Engineer: The target is a pentatricopeptide repeat-containing protein from Acereae, possibly a single domain of it: MESLNVEPNEITLVHVLVACARSRDLGIALVDMYAKSGDAESARKVFSDLKTKDIMAWTSMIIGLAMHGHGEEALSTFKRMQEDASVSPDPITYIGVLCACSHVGLVEVLRRVKDTSLR

The starting design is an 87-residue minibinder: SEKKDELLKYLKSMHKIIIKGLKIVAEKIEDPEEKKSGVEILKSEEEENIEELLEAAEELEEEDRKEVKKEIEIVKKELKKKFKEVQ

Predicted structure:
């Protein structure tokens, strides 16, 4: 419960099998799983290897990045999604974008508050 | 202080962002499970940002810290009502 570094054979295999049974594409399910767990590096790797990125893959990346401290990357990912003519953002995508905007603003405010040049 | 003003400015921005998100949920999402997901994302966003603001406020002088905490509670109350209206 406290650690995301559980043994890969035990829990990861079960999650992969359930995702395969409920998803059309194992890669998309893995992106969603890694993004929701905050493992941005693994999510990026799987996402970059997808040949076809559907709306779920894009939205999972954007939300996962936004919710785990990668707000600017989430916004860049959204820009790339908008450039892909085969997909259109849906309402959940835009909620993720709003969260990314909030996190970018938060990081900037916290950095300024720690700056000794402010009174 | 400038630090207080920066935190309050962000709080207002966060408040507006959450309201915009809830409007999207209410007006653009029909599926109940998708609505629930959108609400959960926005609640998590609010909780995380407020936690960070409270931590940053601890570095302020007492008078400024009290003002920031007071404004945070006002926003939390207002958002709690808005979350109920959507659910």
């Amino acid at each position: 419960m406290e650690s995301l570094n559980v043994e890969p054979n035990e829990i990861t295999l079960v999650h992969v099998l359930v995702a395969c049974a409920r998803s059309r594409d194992l890669g998309i399910a893995l992106v969603d799983m890694y993004a929701k767990s905050g493992d941005a590096e693994s999510a990026r790797k799987v996402f970059s290897d997808l040949k076809t990125k559907d709306i779920m893959a894009w939205t999972s990346m954007i939300i996962g990045l936004a919710m785990h401290g990668h707000g600017e990357e989430a916004l860049s990912t959204f820009k790339r999604m908008q450039e892909d003519a085969s997909v259109s953002p849906d309402p959940i995508t835009y909620i993720g974008v709003l969260c990314a905007c909030s996190h970018v603003g938060l990081v900037e405010v916290l950095r300024r508050v720690k700056d000794t040049s402010l009174r | 202080s400038e630090k207080k003003d920066e935190l309050l400015k962000y709080l207002k921005s966060m408040h507006k962002i959450i309201i915009k998100g809830l409007k999207i949920v209410a007006e653009k999402i029909e599926d109940p499970e998708e609505k629930k997901s959108g609400v959960e994302i926005l609640k998590s966003e609010e909780e995380e940002n407020i936690e960070e603001l409270l931590e940053a406020a601890e570095e302020l002088e007492e008078e400024d810290r009290k003002e920031v905490k007071k404004e945070i509670e006002i926003v939390k109350k207002e958002l709690k009502k808005k979350f109920k209206e959507v659910q």

How does it sit?

Analyst: The structures and binding outcomes are all predictions, not measurements, and may be mistaken. Two binder helices lie against a mostly helical surface. Binder Ile24, Ile29, Ile41 and Leu42 cover a nonpolar patch around target Pro91, Ile92 and Ile95. In the middle, binder Tyr10, Glu45 and Asn49 hydrogen-bond to target Ser102, while the binder's N-terminal end meets target Arg112 and Val113. This design is the reference until another outperforms it.

Engineer: The first step makes the binder substitutions Ile17→Arg, Val25→Ala and Glu45→Lys. What happens?

Analyst: It underperforms badly in silico. In the reference, Ile17 rests against target Leu98 and Ser102, Val25 grazes target Ile95, and Glu45 bonds to target Ser102 and His103. The variant has no reliable placement, and the blame cannot be divided.

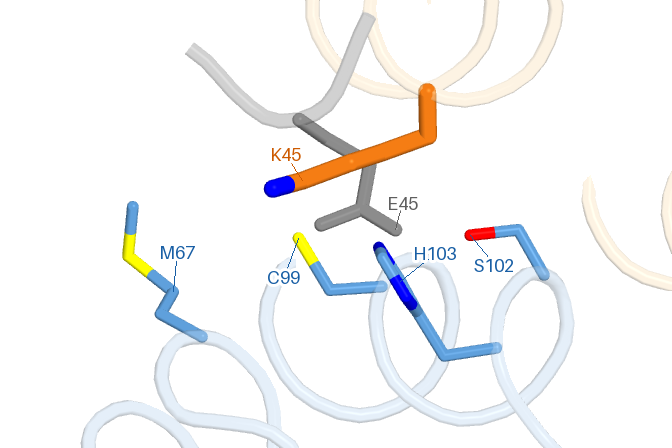
Binder Glu45→Lys, with the old side chain gray, the new one orange, and target Met67, Cys99, Ser102 and His103 blue. Only one of the repeated predictions is pictured each time, with dashes for its possible hydrogen bonds; the description keeps to bonds found in a majority of the models.

Engineer: What about Leu7→Glu?

Analyst: That underperforms by a wide margin. Leucine lies against target Val113, which glutamate hardly reaches, and binder Glu2 and Lys3 lose target Leu118. Despite gains elsewhere, a charge seems poorly suited to this nonpolar contact.

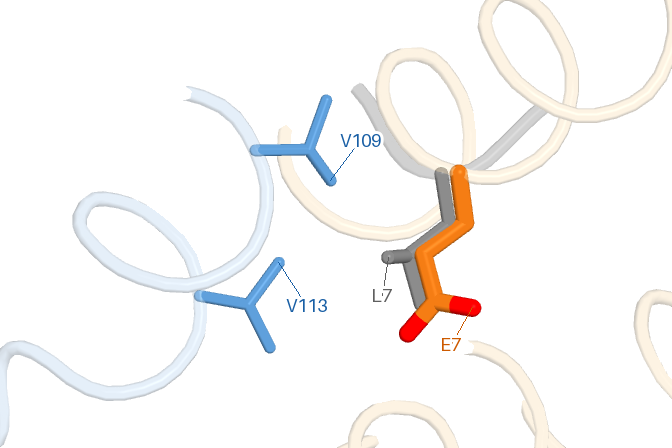
Leu7→Glu beside target Val109 and Val113.

Engineer: And Ile41→Val?

Analyst: In silico, it greatly underperforms the reference. Valine still meets target Ile63 and Ile95, so the contacts don't explain the drop. Being one carbon smaller, it may fill the space less snugly.

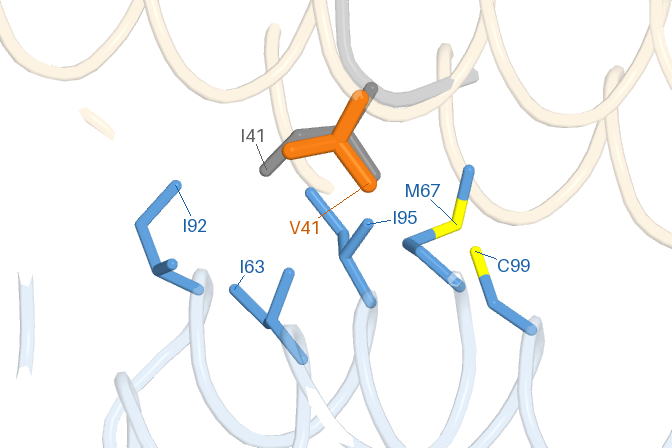
Ile41→Val with target Ile63, Met67 and Ile95.

Engineer: How do Glu2→Trp, Lys3→Arg and Glu52→Val fare together?

Analyst: They underperform severely. Trp2 trades target Leu118 and a backbone bond to Arg119 for target Arg112 and Val113. Arg3 keeps the bond to target Val113 but also loses Leu118, while Val52 retains target Leu106 and Leu110. Releasing the target's tail may contribute.

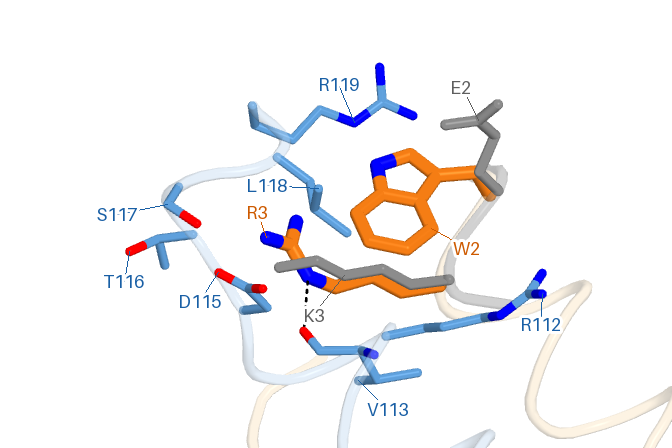
Lys3→Arg and Glu2→Trp near target Arg112, Val113, Leu118 and Arg119.

Engineer: What does Asn49→Trp do?

Analyst: It underperforms heavily in silico, with no trustworthy pose. Asparagine hydrogen-bonds to target Ser102 and touches target Leu106, and a bulky indole probably cannot fit the same way.

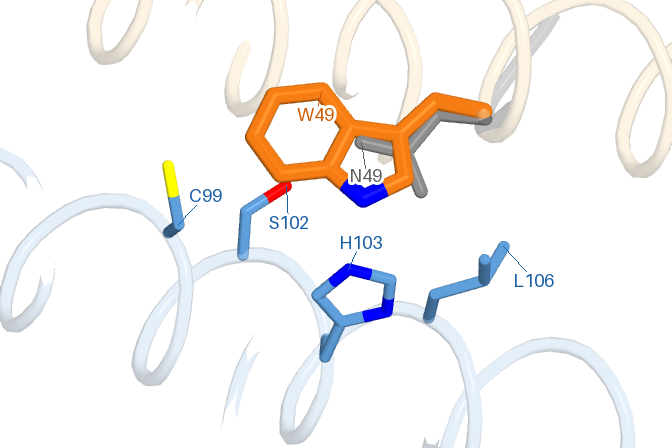
Asn49→Trp laid onto the reference pose, with target Ser102, His103 and Leu106.

Engineer: And the charge reversal Glu34→Lys?

Analyst: It roughly ties with the reference and is not kept. Glutamate sits against target Ile92, close to the similarly negative target Asp90. Lysine removes that likely repulsion but only brushes either residue, so gain and loss may cancel.

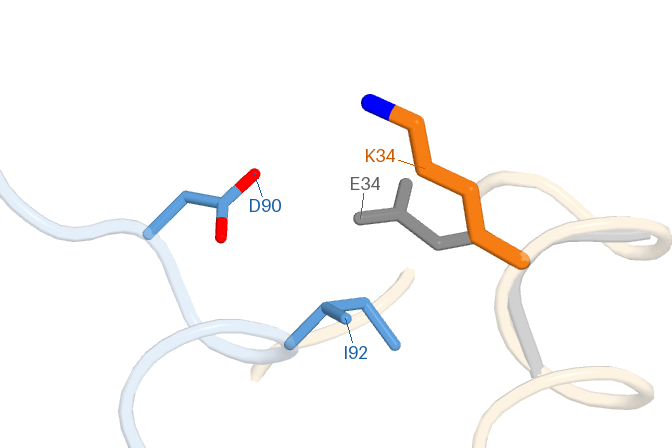
Glu34→Lys beside target Asp90 and Ile92.

Engineer: This step combines Lys3→Arg, Ile17→Val and Leu42→Gln.

Analyst: The combination underperforms sharply and cannot be placed with confidence. Lys3 normally meets target Val113 and Leu118, Ile17 target Leu98, and Leu42 target Ile95. Shrinking one hydrophobic side chain and making another polar could be costly, though neither is isolated.

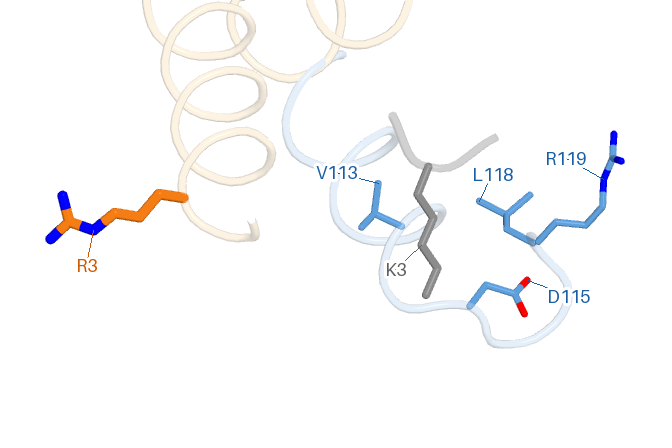
Lys3→Arg overlaid on the reference pose, near target Val113 and Leu118.

Engineer: What about Glu6→Gln, Leu7→Phe and Asn49→Gly?

Analyst: That set underperforms in silico. Gln6 reduces a salt bridge with target Arg112 to a hydrogen bond, and Gly49 gives up the bond to target Ser102. Phe7 still meets target Val113, but binder Lys3 loses its backbone bond there. Any of these polar losses could matter.

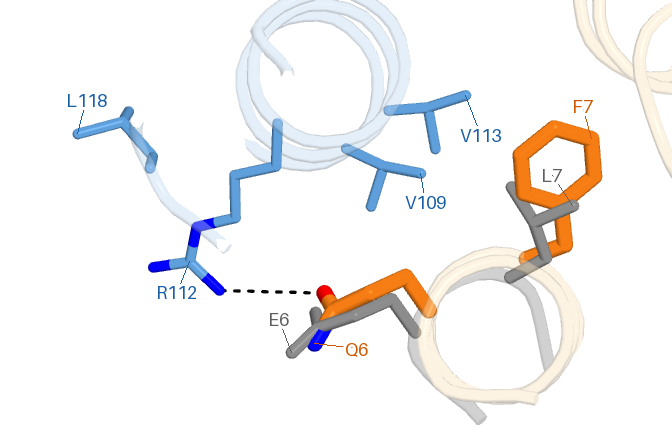
Glu6→Gln and Leu7→Phe with target Val109, Arg112 and Val113.

Engineer: And Lys3→Arg alone?

Analyst: It underperforms the reference. Arginine touches target Val113, Thr116 and Ser117, but the bond to the Val113 backbone goes, as does packing against target Leu118. The new contacts apparently do not compensate.

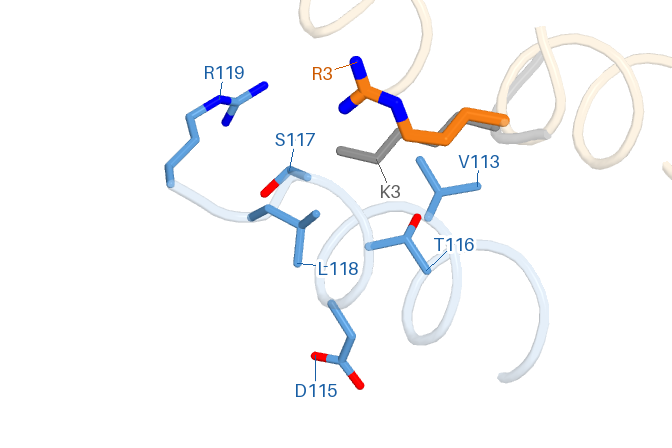
Lys3→Arg among target Val113, Thr116, Ser117 and Leu118.

Engineer: Next come Tyr10→Phe, Ile17→Leu and Gly38→Val.

Analyst: Together they underperform by a long way. Phe10 keeps the ring contacts but lacks the hydroxyl that bonds to target Ser102, and Leu17 loses target Leu98. Val38 reaches target Ile92 and Ile95 while binder Ile41 and Leu42 come off Ile95, suggesting that the added bulk displaces its neighbours.

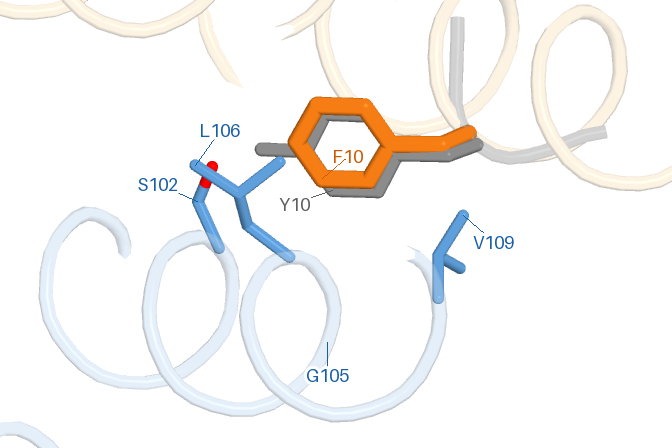
Tyr10→Phe with target Ser102, Gly105, Leu106 and Val109.

Engineer: How about Ile24→Thr, Ile41→Val and Leu42→Phe?

Analyst: This step underperforms drastically in silico, and no dependable pose emerges. All three original side chains touch target Ile95, so the cluster around it is probably disturbed. Ile41→Val is already damaging alone, which leaves the cost of the others unknown.

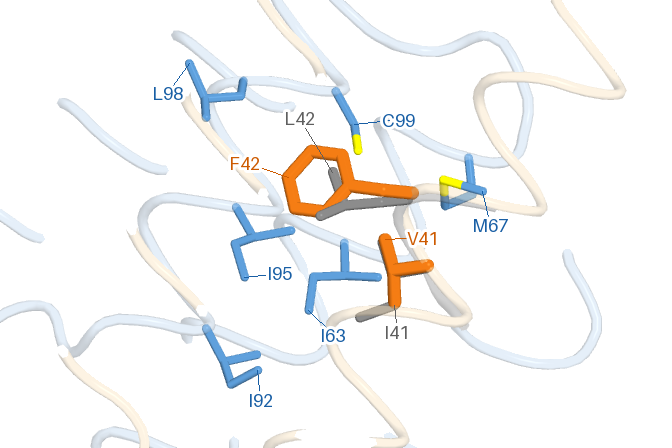
Ile41→Val and Leu42→Phe laid onto the reference pose, near target Ile63, Ile95 and Cys99.

Engineer: What comes of Glu6→Asp, Glu34→Arg and Lys43→Ser?

Analyst: The variant outperforms in silico and becomes the reference, with all three carried forward. Asp6 keeps the salt bridge to target Arg112, and Arg34 replaces a like-charge pairing with a salt bridge to target Asp90. Binder position 43 has no lasting target contact either way. The new bridge is a plausible cause, since lysine formed none and only tied, but it is not isolated. Packing against target Leu118 is lost here too, so that contact looks dispensable.

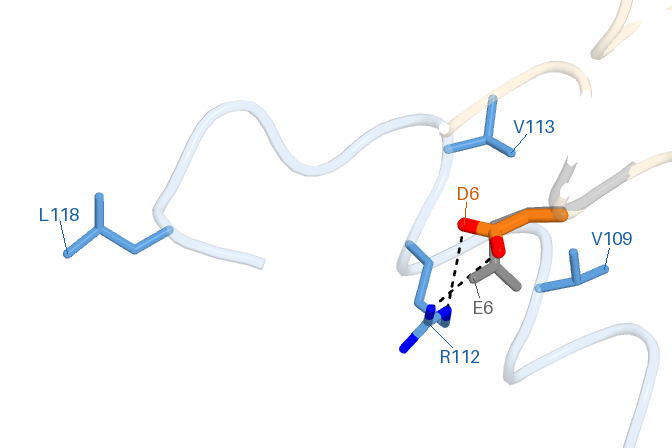
Glu6→Asp near target Val109, Arg112 and Val113.

Engineer: On that reference, what does Glu45→Lys do?

Analyst: It outperforms in silico, giving a new reference. Lysine gives up the bond to target Ser102, keeps target Cys99 and the His103 hydrogen bond, and adds target Met67. Its longer hydrocarbon stem may suit that methionine. The same substitution was in the first step, so that loss probably reflects its companions or the earlier background.

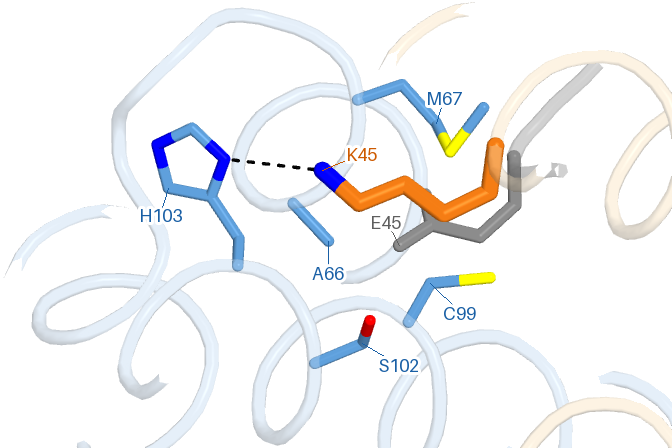
Glu45→Lys with target Met67, Cys99, Ser102 and His103.

Engineer: Then Ile17→Val, Gly38→Ala and Asn49→Asp?

Analyst: They underperform greatly, leaving the pose uncertain. Valine may cover target Leu98 less well, alanine adds bulk near target Ile92 and Ile95, and aspartate puts a charge where Asn49 bonds to target Ser102. Their effects cannot be separated.

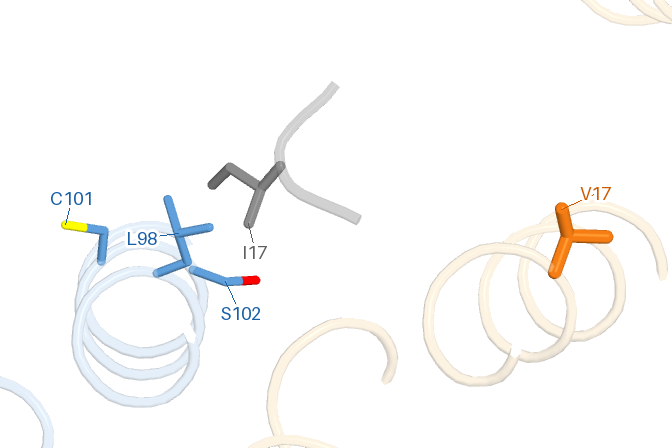
Ile17→Val overlaid on the reference pose, with target Leu98, Cys101 and Ser102.

Engineer: What about Tyr10→Ala, Glu55→Gln and Glu59→Asp?

Analyst: In silico, that underperforms. Ala10 retains only target Val109, losing the bonds to target Ser102. In the current reference, Glu55 forms a salt bridge with target Lys114 and Glu59 touches target Val113, and both contacts vanish too. The cost may be shared.

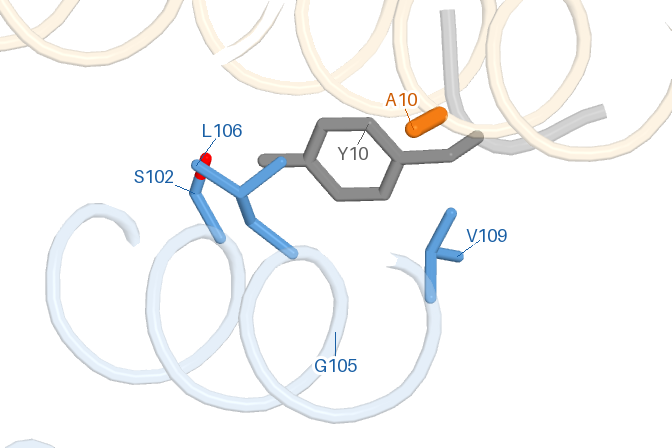
Tyr10→Ala beside target Ser102, Gly105, Leu106 and Val109.

Engineer: And Glu59→Leu?

Analyst: It comes out about level, so the reference stands. The side chain shifts from target Val113 to Lys114, while binder Glu55 loses its salt bridge to that lysine. This may be an even trade.

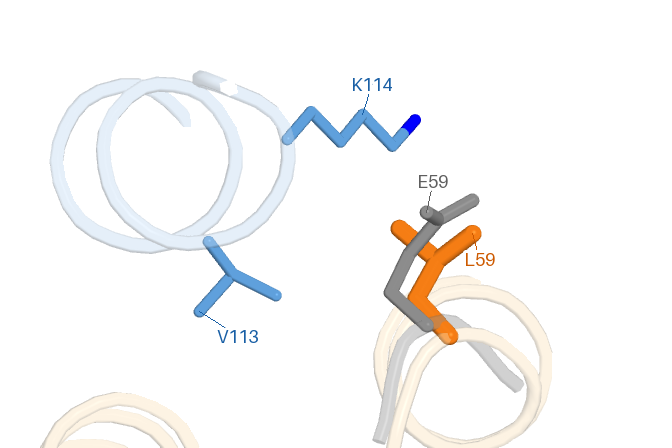
Glu59→Leu with target Val113 and Lys114.

Engineer: How do Tyr10→Phe, Ile17→Asn and Lys45→Val fare?

Analyst: They underperform the reference. Phe10 again cannot bond to target Ser102, Asn17 only skims target Leu98, and Val45 keeps target Cys99 but loses Met67 and His103. Each thins the middle of the interface, so each could contribute.

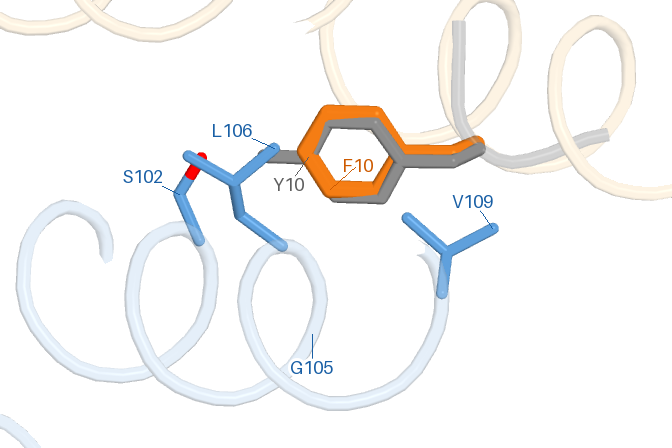
Tyr10→Phe near target Ser102, Gly105, Leu106 and Val109.

Engineer: What happens with Leu7→Arg?

Analyst: It underperforms severely in silico and has no credible placement. Both charges have now fared poorly in place of leucine, which suggests that target Val113 needs a nonpolar partner here.

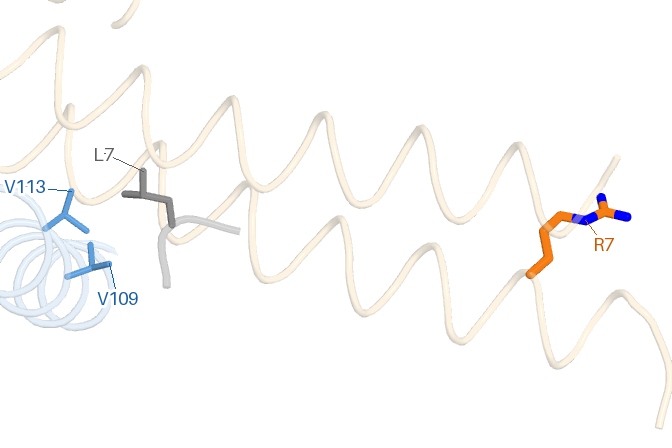
Leu7→Arg laid onto the reference pose, beside target Val109 and Val113.

Engineer: And Leu42→Ala?

Analyst: This one underperforms. Alanine loses target Ile95 and scarcely reaches target Cys99. Binder Val25 picks up Ile95, but polar links to target Val113 and Lys114 disappear, so the binder may settle differently without the larger side chain.

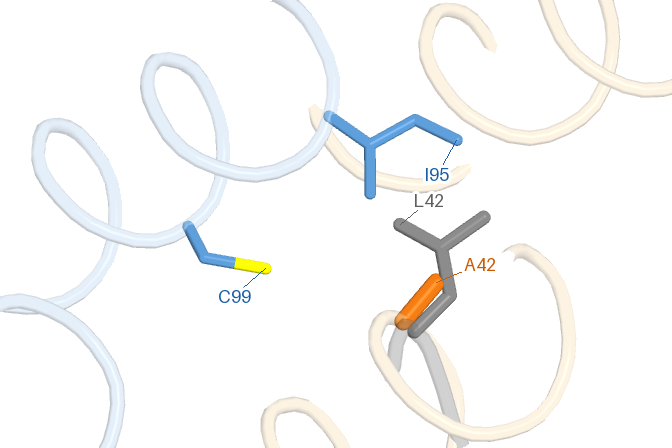
Leu42→Ala with target Ile95 and Cys99.

Engineer: Which design is best overall?

Analyst: The one carrying Glu6→Asp, Glu34→Arg, Lys43→Ser and Glu45→Lys. It far outperforms the start in silico, with a confidently predicted interface. Its sequence is: SEKKDDLLKYLKSMHKIIIKGLKIVAEKIEDPERKKSGVEILSSKEEENIEELLEAAEELEEEDRKEVKKEIEIVKKELKKKFKEVQ

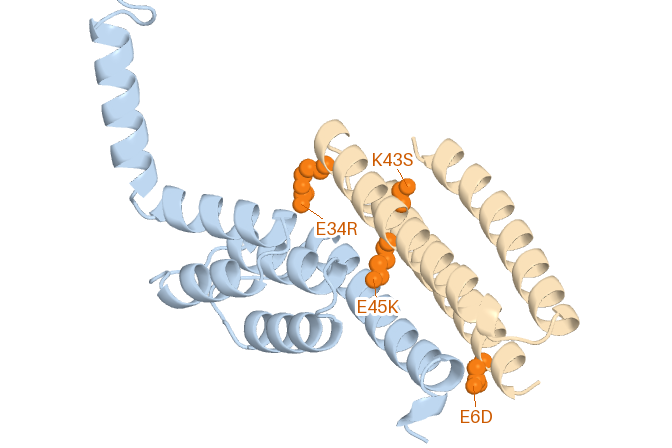
The whole final complex, with the target pale blue, the binder pale orange and the side chains that differ from the start as orange spheres.

Engineer: So what does this target want from a binder?

Analyst: The predictions favor closely fitted hydrophobic side chains: Leu7 against target Val113, Ile41 against target Ile63 and Ile95, and Leu42 against target Ile95. Single substitutions support each. Ile17 on target Leu98 and Ile24 on target Pro91 and Ile95 also look worth keeping, as does a small residue at binder position 38, though that evidence comes from combined changes.

Around target Ser102, they favor the compact amide of binder Asn49 and probably the hydroxyl-bearing ring of Tyr10, with Lys45 reaching target Met67 and His103. At the edges, the best design pairs opposite charges: Arg34 with target Asp90, and Asp6 with target Arg112.

They argue against a charge at binder position 7, smaller side chains at 41 or 42, and a bulky ring at 49. Even conservative swaps such as Ile41→Val and Lys3→Arg carry a predicted cost.